Side-chain edits in a minibinder against PTS transporter subunit EIIB

The target was PTS transporter subunit EIIB from the Terrabacteria group, possibly a single domain of that protein.

Target sequence: MRYDEMTQSVLEHVGGEVNVASVVHCATRLRFRLNDESKADTAALEATAGVIAVVTSGGQLQVVVGNDVPQAYAELGKIMNLGGDQGAGARAVAGAC

Starting binder sequence: GTIEINGKTYPAKDFLEANGVDEDDKKAVDKAMPKIAKKHAKKFSKKGKYKITVDGPNAKIEL

Folding the sequences together gives this model.
């Protein structure tokens, strides 16, 4: 699976890096907390290769990837400043829930 | 329950929640499972070819 291509598309369709307040992975899902939920394009997310389903729950936008979600999370960190932890609003403080 | 897609296994909850089905309502799950499996099989099949096997709360999709 080309997780770099999948994660670039996912990031675009959640409104871009600046719209991501936090992201973690848990079980099969990337769990995004977004600054502006209206910027998320759920239909585009569901159409993205590698995305199994999209769930909105608990104030999060959750993208179901499957058991390989740690790999998707790692690729996402490369294209976002997740691993850098550059501010008080740490976007990638917890890798797994 | 579980849904298997091309050898990868997912908790049925992932699909039930995405489709608004209460996983604790076993009758609703059994009623909805064939439809949910078909919906997602159509989504993942690029050639329109798929095979669905539903067994109560479990399903298998072969693309």
């Amino acid at each position: 699976m080309r997780y770099d291509e999948m994660t670039q598309s996912v990031l675009e369709h959640v409104g871009g890096e600046v719209n991501v307040a936090s992201v973690v992975h848990c079980a099969t899902r990337l769990r995004f907390r977004l600054n502006d939920e209206s910027k998320a394009d759920t239909a585009a997310l569901e159409a993205t290769a590698g995305v199994i389903a999209v769930v909105t729950s608990g104030g999060q936008l959750q993208v179901v990837v499957g058991n390989d979600v740690p790999q998707a999370y790692a690729e996402l960190g490369k294209i976002m400043n997740l691993g850098g932890d550059q501010g008080a609003g740490a976007r990638a403080v917890a890798g797994a829930c | 329950g579980t849904i298997e897609i091309n050898g990868k296994t997912y908790p049925a909850k992932d699909f039930l929640e995405a489709n608004g089905v209460d996983e604790d309502d076993k009758k609703a799950v059994d009623k909805a499972m064939p439809k949910i499996a078909k919906k997602h099989a159509k989504k993942f099949s690029k050639k329109g070819k798929y095979k669905i096997t539903v067994d109560g709360p479990n399903a298998k999709i072969e693309l």

All structures and binding outcomes described here are computational predictions, and none comes from an experiment.

1. The first candidate carried Y10F, E23P and H40L and was predicted to bind more tightly than the starting design. On the binder's second strand, Y10 had lain against target I52 and G66. F10 kept both and added V64, so removing the hydroxyl may have suited this nonpolar patch. Loop position 23 made no lasting target contact either way, and L40, in the second helix, only grazed I52. Binder F15 gained packing with target A53, while binder K43 lost its packing with E46. No edit could be credited alone, and all three passed into the new incumbent.

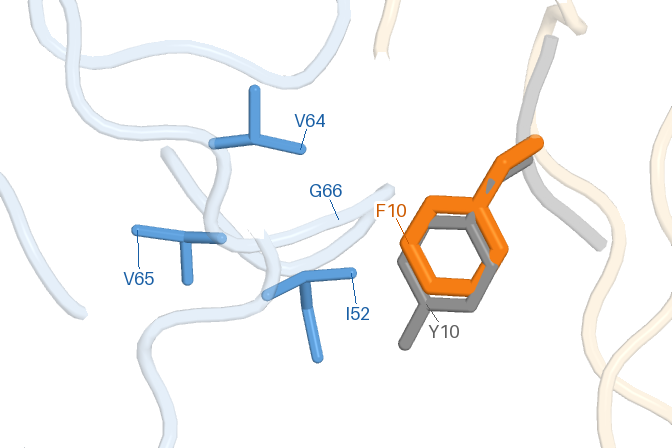
Y10F beside target I52, V64, V65 and G66, with the old side chain in gray, the new one in orange and target residues in blue. These views use one predicted model apiece and draw its polar contacts as dashes; the text follows the consensus of the predictions, so the two can differ.

2. F10A with F44W was strongly disfavored by the calculation. The small A10 gave up target I52, V64 and G66 and touched T28 instead. In the second helix, W44 kept the old phenylalanine's contact with I52 and spread across A49, G50 and V51, while binder K43 lost its hydrogen bond to the I52 backbone. The broader tryptophan contact apparently did not offset these losses.

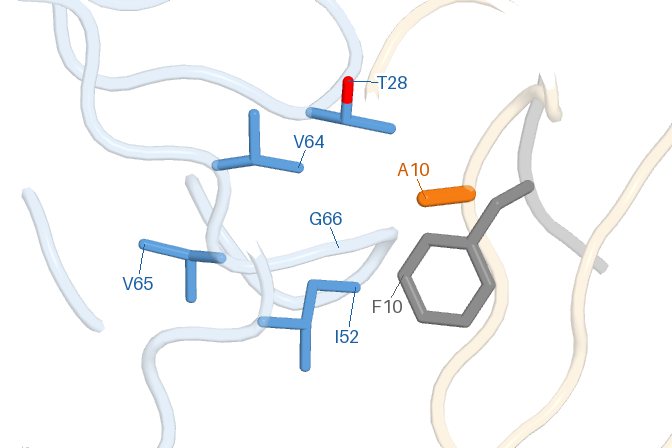
F10A with target T28, I52, V64, V65 and G66.

3. F10L alone was predicted to bind more weakly than the incumbent. Leucine reached target I52 but not V64 or G66, and the binder shifted. Binder K8 found backbone hydrogen bonds at G50 and V65, but the first helix lost the salt bridge from E17 to target R29, along with packing by D14 and F15. A flat ring seemed to seat the binder better than a branched aliphatic chain.

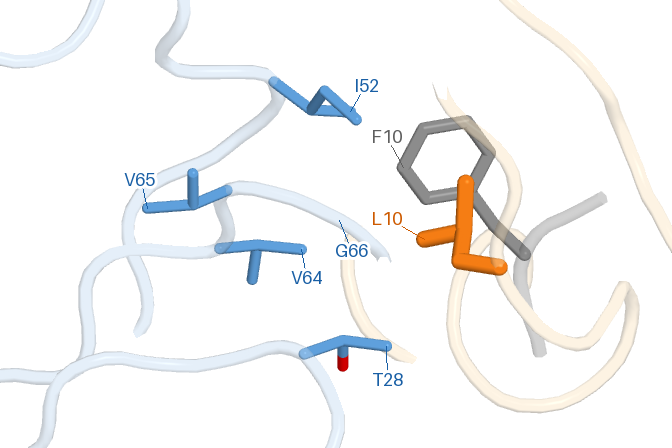
F10L with target T28, I52, V64, V65 and G66.

4. The calculation strongly disfavored A18L combined with F44W. In the incumbent, A18 of the first helix lay lightly against target A53, V54 and V55, and F44 rested on I52. The candidate could not be placed reliably on the target. Both edits added bulk, making crowding a plausible cause, though this pairing could not show where.

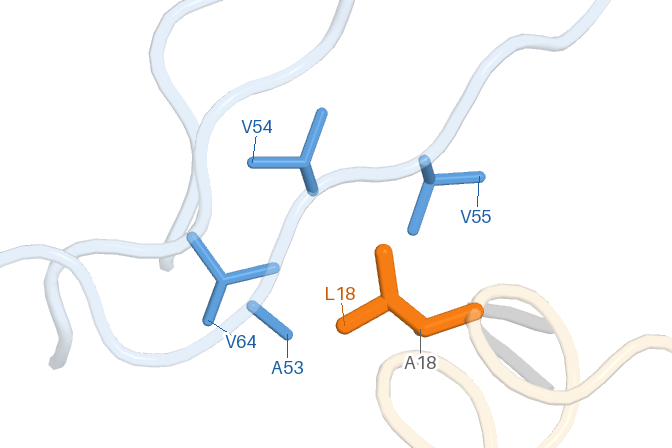
A18L superimposed on the earlier design's pose, with target A53, V54, V55 and V64.

5. Pairing F10L with K43A gave a candidate predicted to bind far more weakly. Binder K43 had hydrogen-bonded to the backbone of target E46 and I52, which a methyl side chain cannot do. No dependable binding arrangement emerged. Because F10L alone had been less damaging, removal of the lysine probably added to the loss.

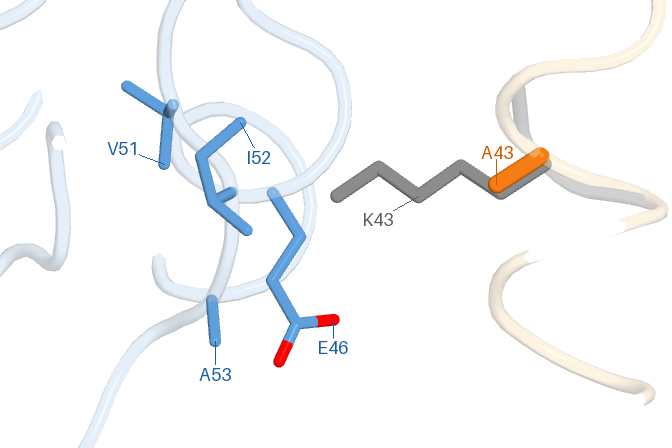
K43A superimposed on the earlier design's pose, with target E46, V51, I52 and A53.

6. P11K with D14S was heavily disfavored. Binder P11 had only brushed target T28, whereas D14, in the first helix, had hydrogen-bonded to T28, formed a salt bridge with R29 and rested against V64. The candidate's position on the target was uncertain. Serine removed the charge paired with R29 and lysine brought a positive charge nearby, so either edit could have contributed.

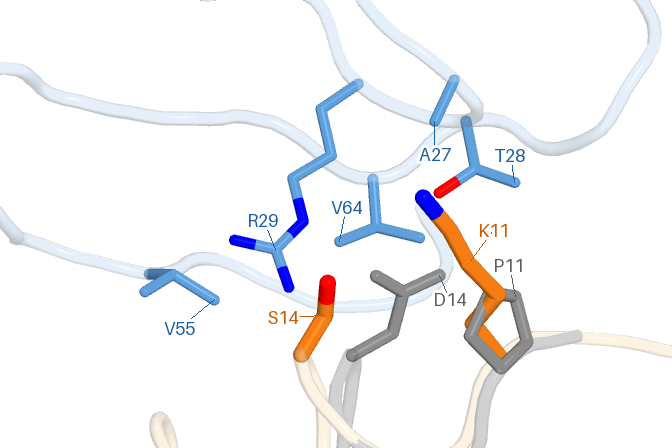
D14S and P11K superimposed on the earlier design's pose, with target A27, T28, R29, V55 and V64.

7. With K13L, the binder was predicted to bind more tightly. This first-helix position made only glancing contact with target R29, both before and after, so the contacts did not explain the gain. Removing a positive charge near the arginine may have eased repulsion. The candidate became the incumbent.

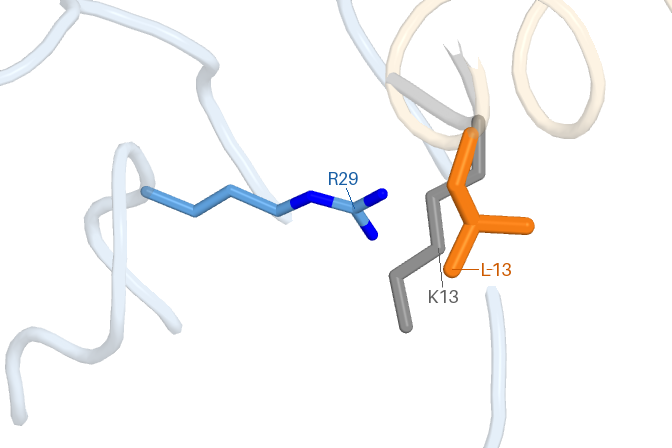
K13L next to target R29.

8. F15Y was predicted to weaken binding greatly. Binder F15, in the first helix, had sat against target I52 and A53, and the tyrosine variant had no trustworthy placement. The only addition was a hydroxyl, which suggested that this nonpolar site offered it either no room or no hydrogen-bonding partner.

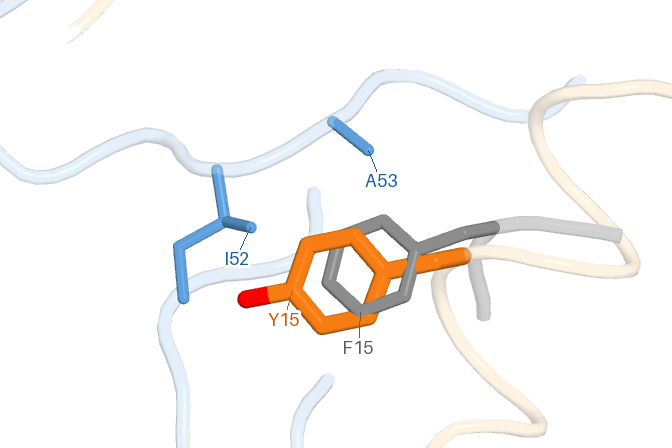
F15Y with target I52 and A53.

9. N6D and G20K, both in binder loops, were together favored by the calculation. Position 6 stayed clear of the target. G20 had made no persistent contact, but K20 reached out to hydrogen-bond with target T56. That bond was the likeliest source of the gain, although the edits were not tested separately. Both were carried into the incumbent.

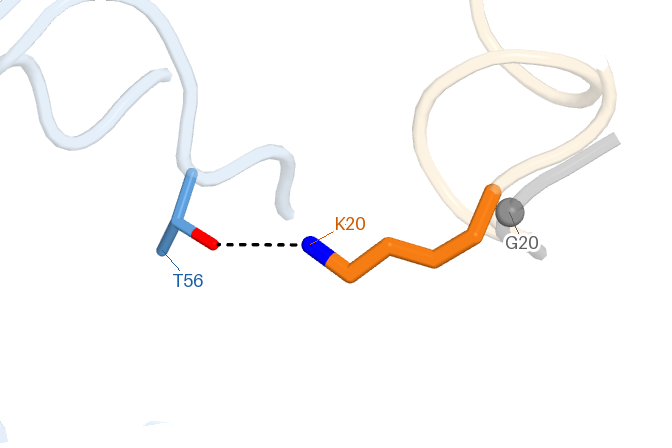
G20K next to target T56.

10. For K43N, the prediction was much weaker binding. In the incumbent, K43 donated a hydrogen bond to the backbone of target E46, and the candidate could not be docked with confidence. Asparagine can also donate hydrogen bonds, but it is shorter and uncharged, so the reach or charge of lysine probably mattered.

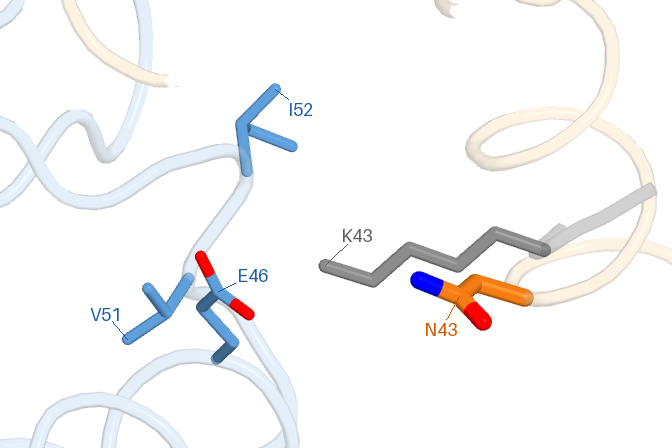
K43N with target E46, V51 and I52.

11. The candidate bearing F15L and E17I was strongly disfavored. The edits removed the ring lying on target I52 and A53, and a first-helix glutamate that paired with R29 and leaned on V55. Isoleucine could not supply that salt bridge. With the resulting complex poorly defined, the cost could not be divided between the edits.

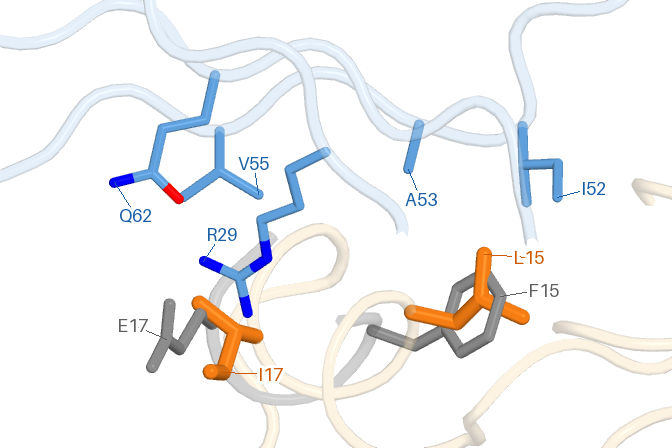
F15L and E17I with target R29, I52, A53, V55 and Q62.

12. F15M was predicted to bind far more weakly than the incumbent. Methionine only skimmed target I52 and A53, and binder F10 came away from V64 and G66. Binder K8 gained a salt bridge with target D68 and a hydrogen bond to the V65 backbone, and binder T9 bonded backbone to backbone with N67, without making up the deficit. Taken with F15Y, this implied a need for the shape of phenylalanine as well as its nonpolar character.

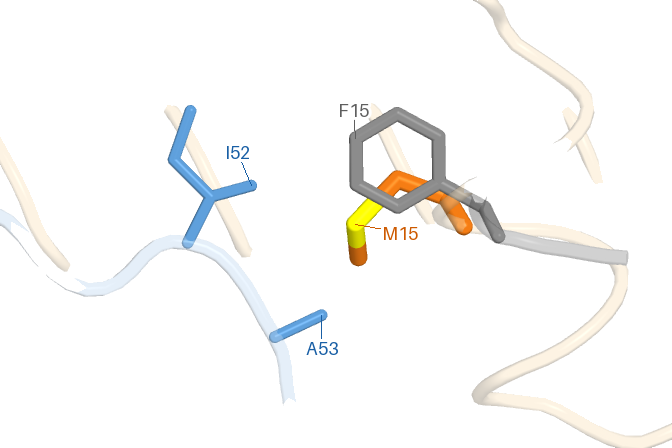
F15M with target I52 and A53.

13. F10M, L40Y and F44Y together were heavily disfavored by the calculation. M10 touched target T28, I52 and V64 but left G66. Y40 packed against I52 and hydrogen-bonded to its backbone, while Y44 left I52 for A49 and the V51 backbone. The binder shifted, and D14, F15 and E17 lost their packing on target V64, A53 and V55, respectively. The new hydrogen bonds appeared to come at the expense of the first helix's fit.

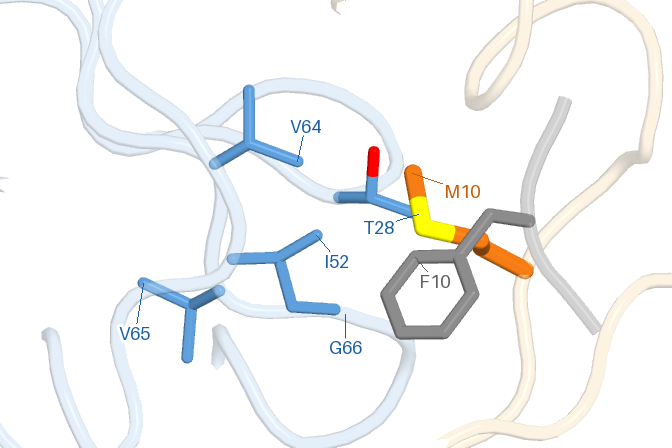
F10M with target T28, I52, V64, V65 and G66.

14. E17D left predicted binding essentially unchanged. The shorter aspartate preserved the salt bridge with target R29 and the packing on V55, and also lay against R29. Binder K20 and K43 gained hydrogen bonds to the backbone of T56 and I52, respectively, with no net benefit. Either acid seemed adequate here, and the incumbent kept E17.

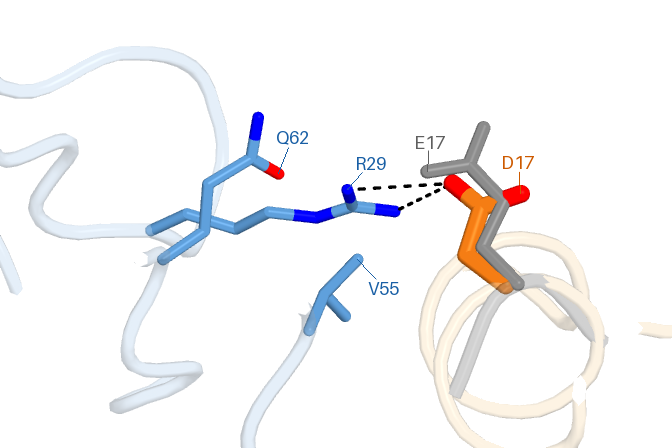
E17D with target R29, V55 and Q62.

15. D14N with K20Q was predicted to bind much more weakly. N14 still touched target V64, but held R29 by a hydrogen bond instead of a salt bridge and no longer bonded to T28. Q20 did not maintain the link to T56, and binder F10 lost contact with V64. The result was consistent with a need for charge at position 14, although the change at position 20 may have shared the cost.

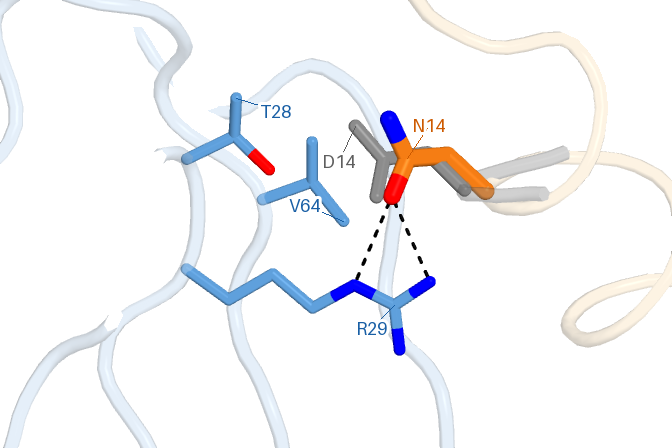
D14N with target T28, R29 and V64.

16. Tested alone, A18L was strongly disfavored. Leucine replaced a methyl group that sat just at the surface of target A53, V54 and V55, and no reliable complex was obtained. This edit could therefore have accounted for candidate 4 without F44W. The alanine's light contact probably reflected a narrow gap between the binder helix and the target strand.

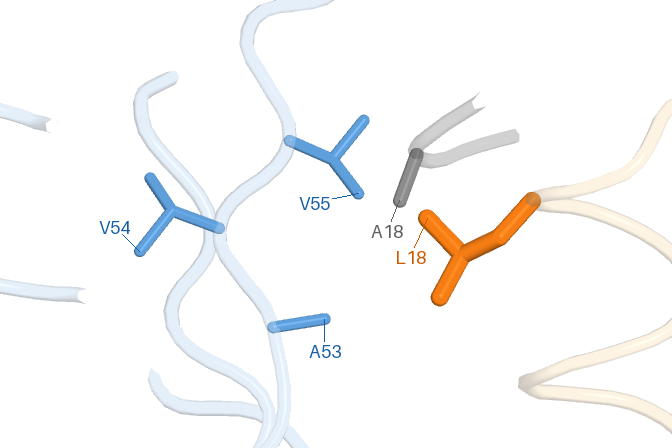
A18L with target A53, V54 and V55.

17. A18E gave far weaker predicted binding. The candidate had no well-defined position on the target. Glutamate would have put both bulk and charge against target A53, V54 and V55. Since nonpolar leucine had fared similarly, size was the simplest shared explanation.

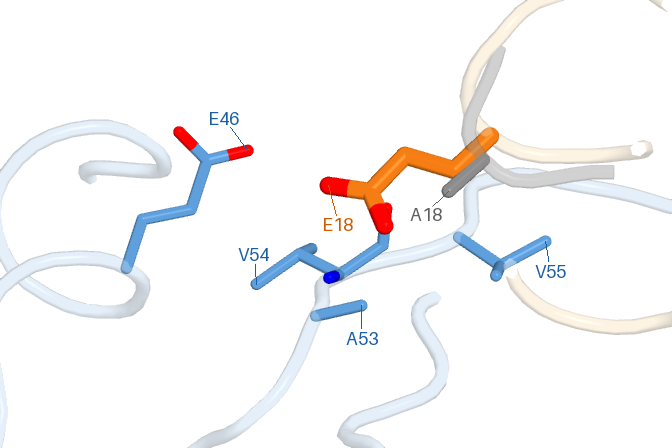
A18E superimposed on the earlier design's pose, with target E46, A53, V54 and V55.

18. The calculation heavily disfavored the combination of L13F, K20L and F44Y. The edits placed a ring near target R29, removed the group that hydrogen-bonded to T56, and added a hydroxyl to the ring lying on I52. The placement of the binder became uncertain, and no single cause could be assigned.

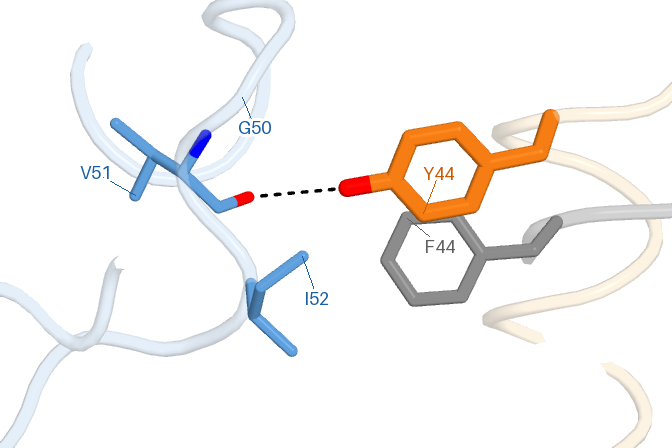
F44Y with target G50, V51 and I52.

19. A candidate with F10L, K20Y and F44W was predicted to bind far more weakly. It lacked the ring spanning target I52, V64 and G66 and the lysine reaching T56, and it enlarged the other ring on I52. No credible arrangement was found. The loss exceeded that of F10L alone in an earlier incumbent, suggesting a further cost from one or both accompanying edits.

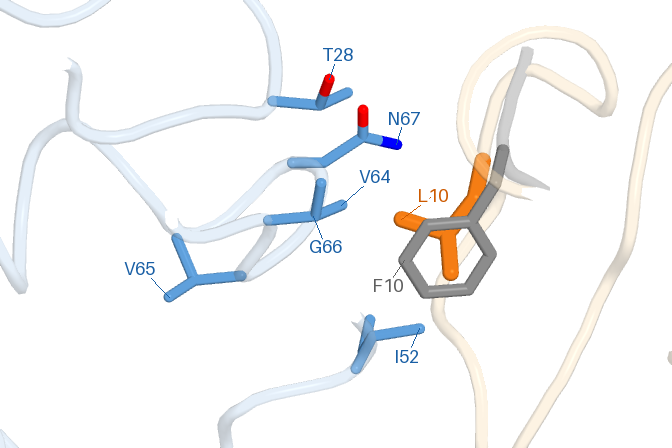
F10L with target T28, I52, V64, V65, G66 and N67.

The best design overall was candidate 9, which carried N6D, Y10F, K13L, G20K, E23P and H40L. It was predicted to bind far more tightly than the starting design, and its interface was modelled with confidence.

Final binder sequence: GTIEIDGKTFPALDFLEANKVDPDDKKAVDKAMPKIAKKLAKKFSKKGKYKITVDGPNAKIEL

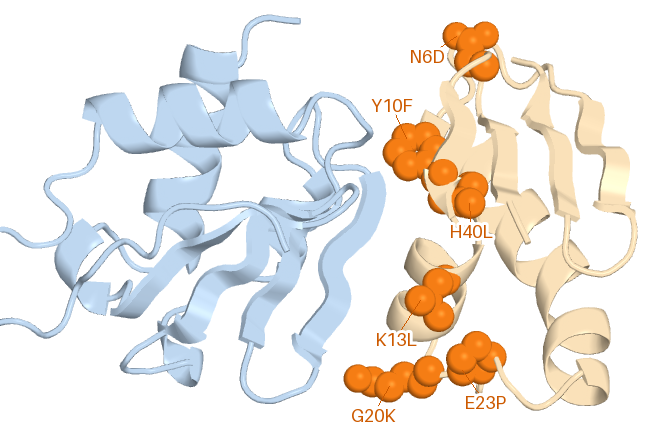
The whole final complex, with the target in pale blue, the binder in pale orange and side chains that differ from the start as orange spheres.

Against this target, the predictions favored a nonpolar cluster around target I52, formed by binder F10, F15 and F44. F10 extended to V64 and G66, and F15 to A53. Phenylalanine was preferred to leucine at position 10 and to tyrosine or methionine at position 15. Every candidate with tyrosine or tryptophan at position 44 was disfavored, though each also carried other edits.

Around that cluster, the predictions favored acids facing target R29: aspartate at binder position 14, which also bonded to T28, and either glutamate or aspartate at position 17. Leucine was preferred to lysine at nearby position 13. Lysine suited position 43, where it reached the backbone of target E46, and probably position 20, where it reached T56. Position 18 appeared to need a side chain as small as alanine opposite target A53 to V55.

The changes to avoid, by these calculations, were added bulk at position 18, replacement of the rings at positions 10 and 15, shortening of K43 and, less certainly, loss of the acids facing R29. Extra hydrogen bonds elsewhere did not rescue candidates that had loosened the central nonpolar packing.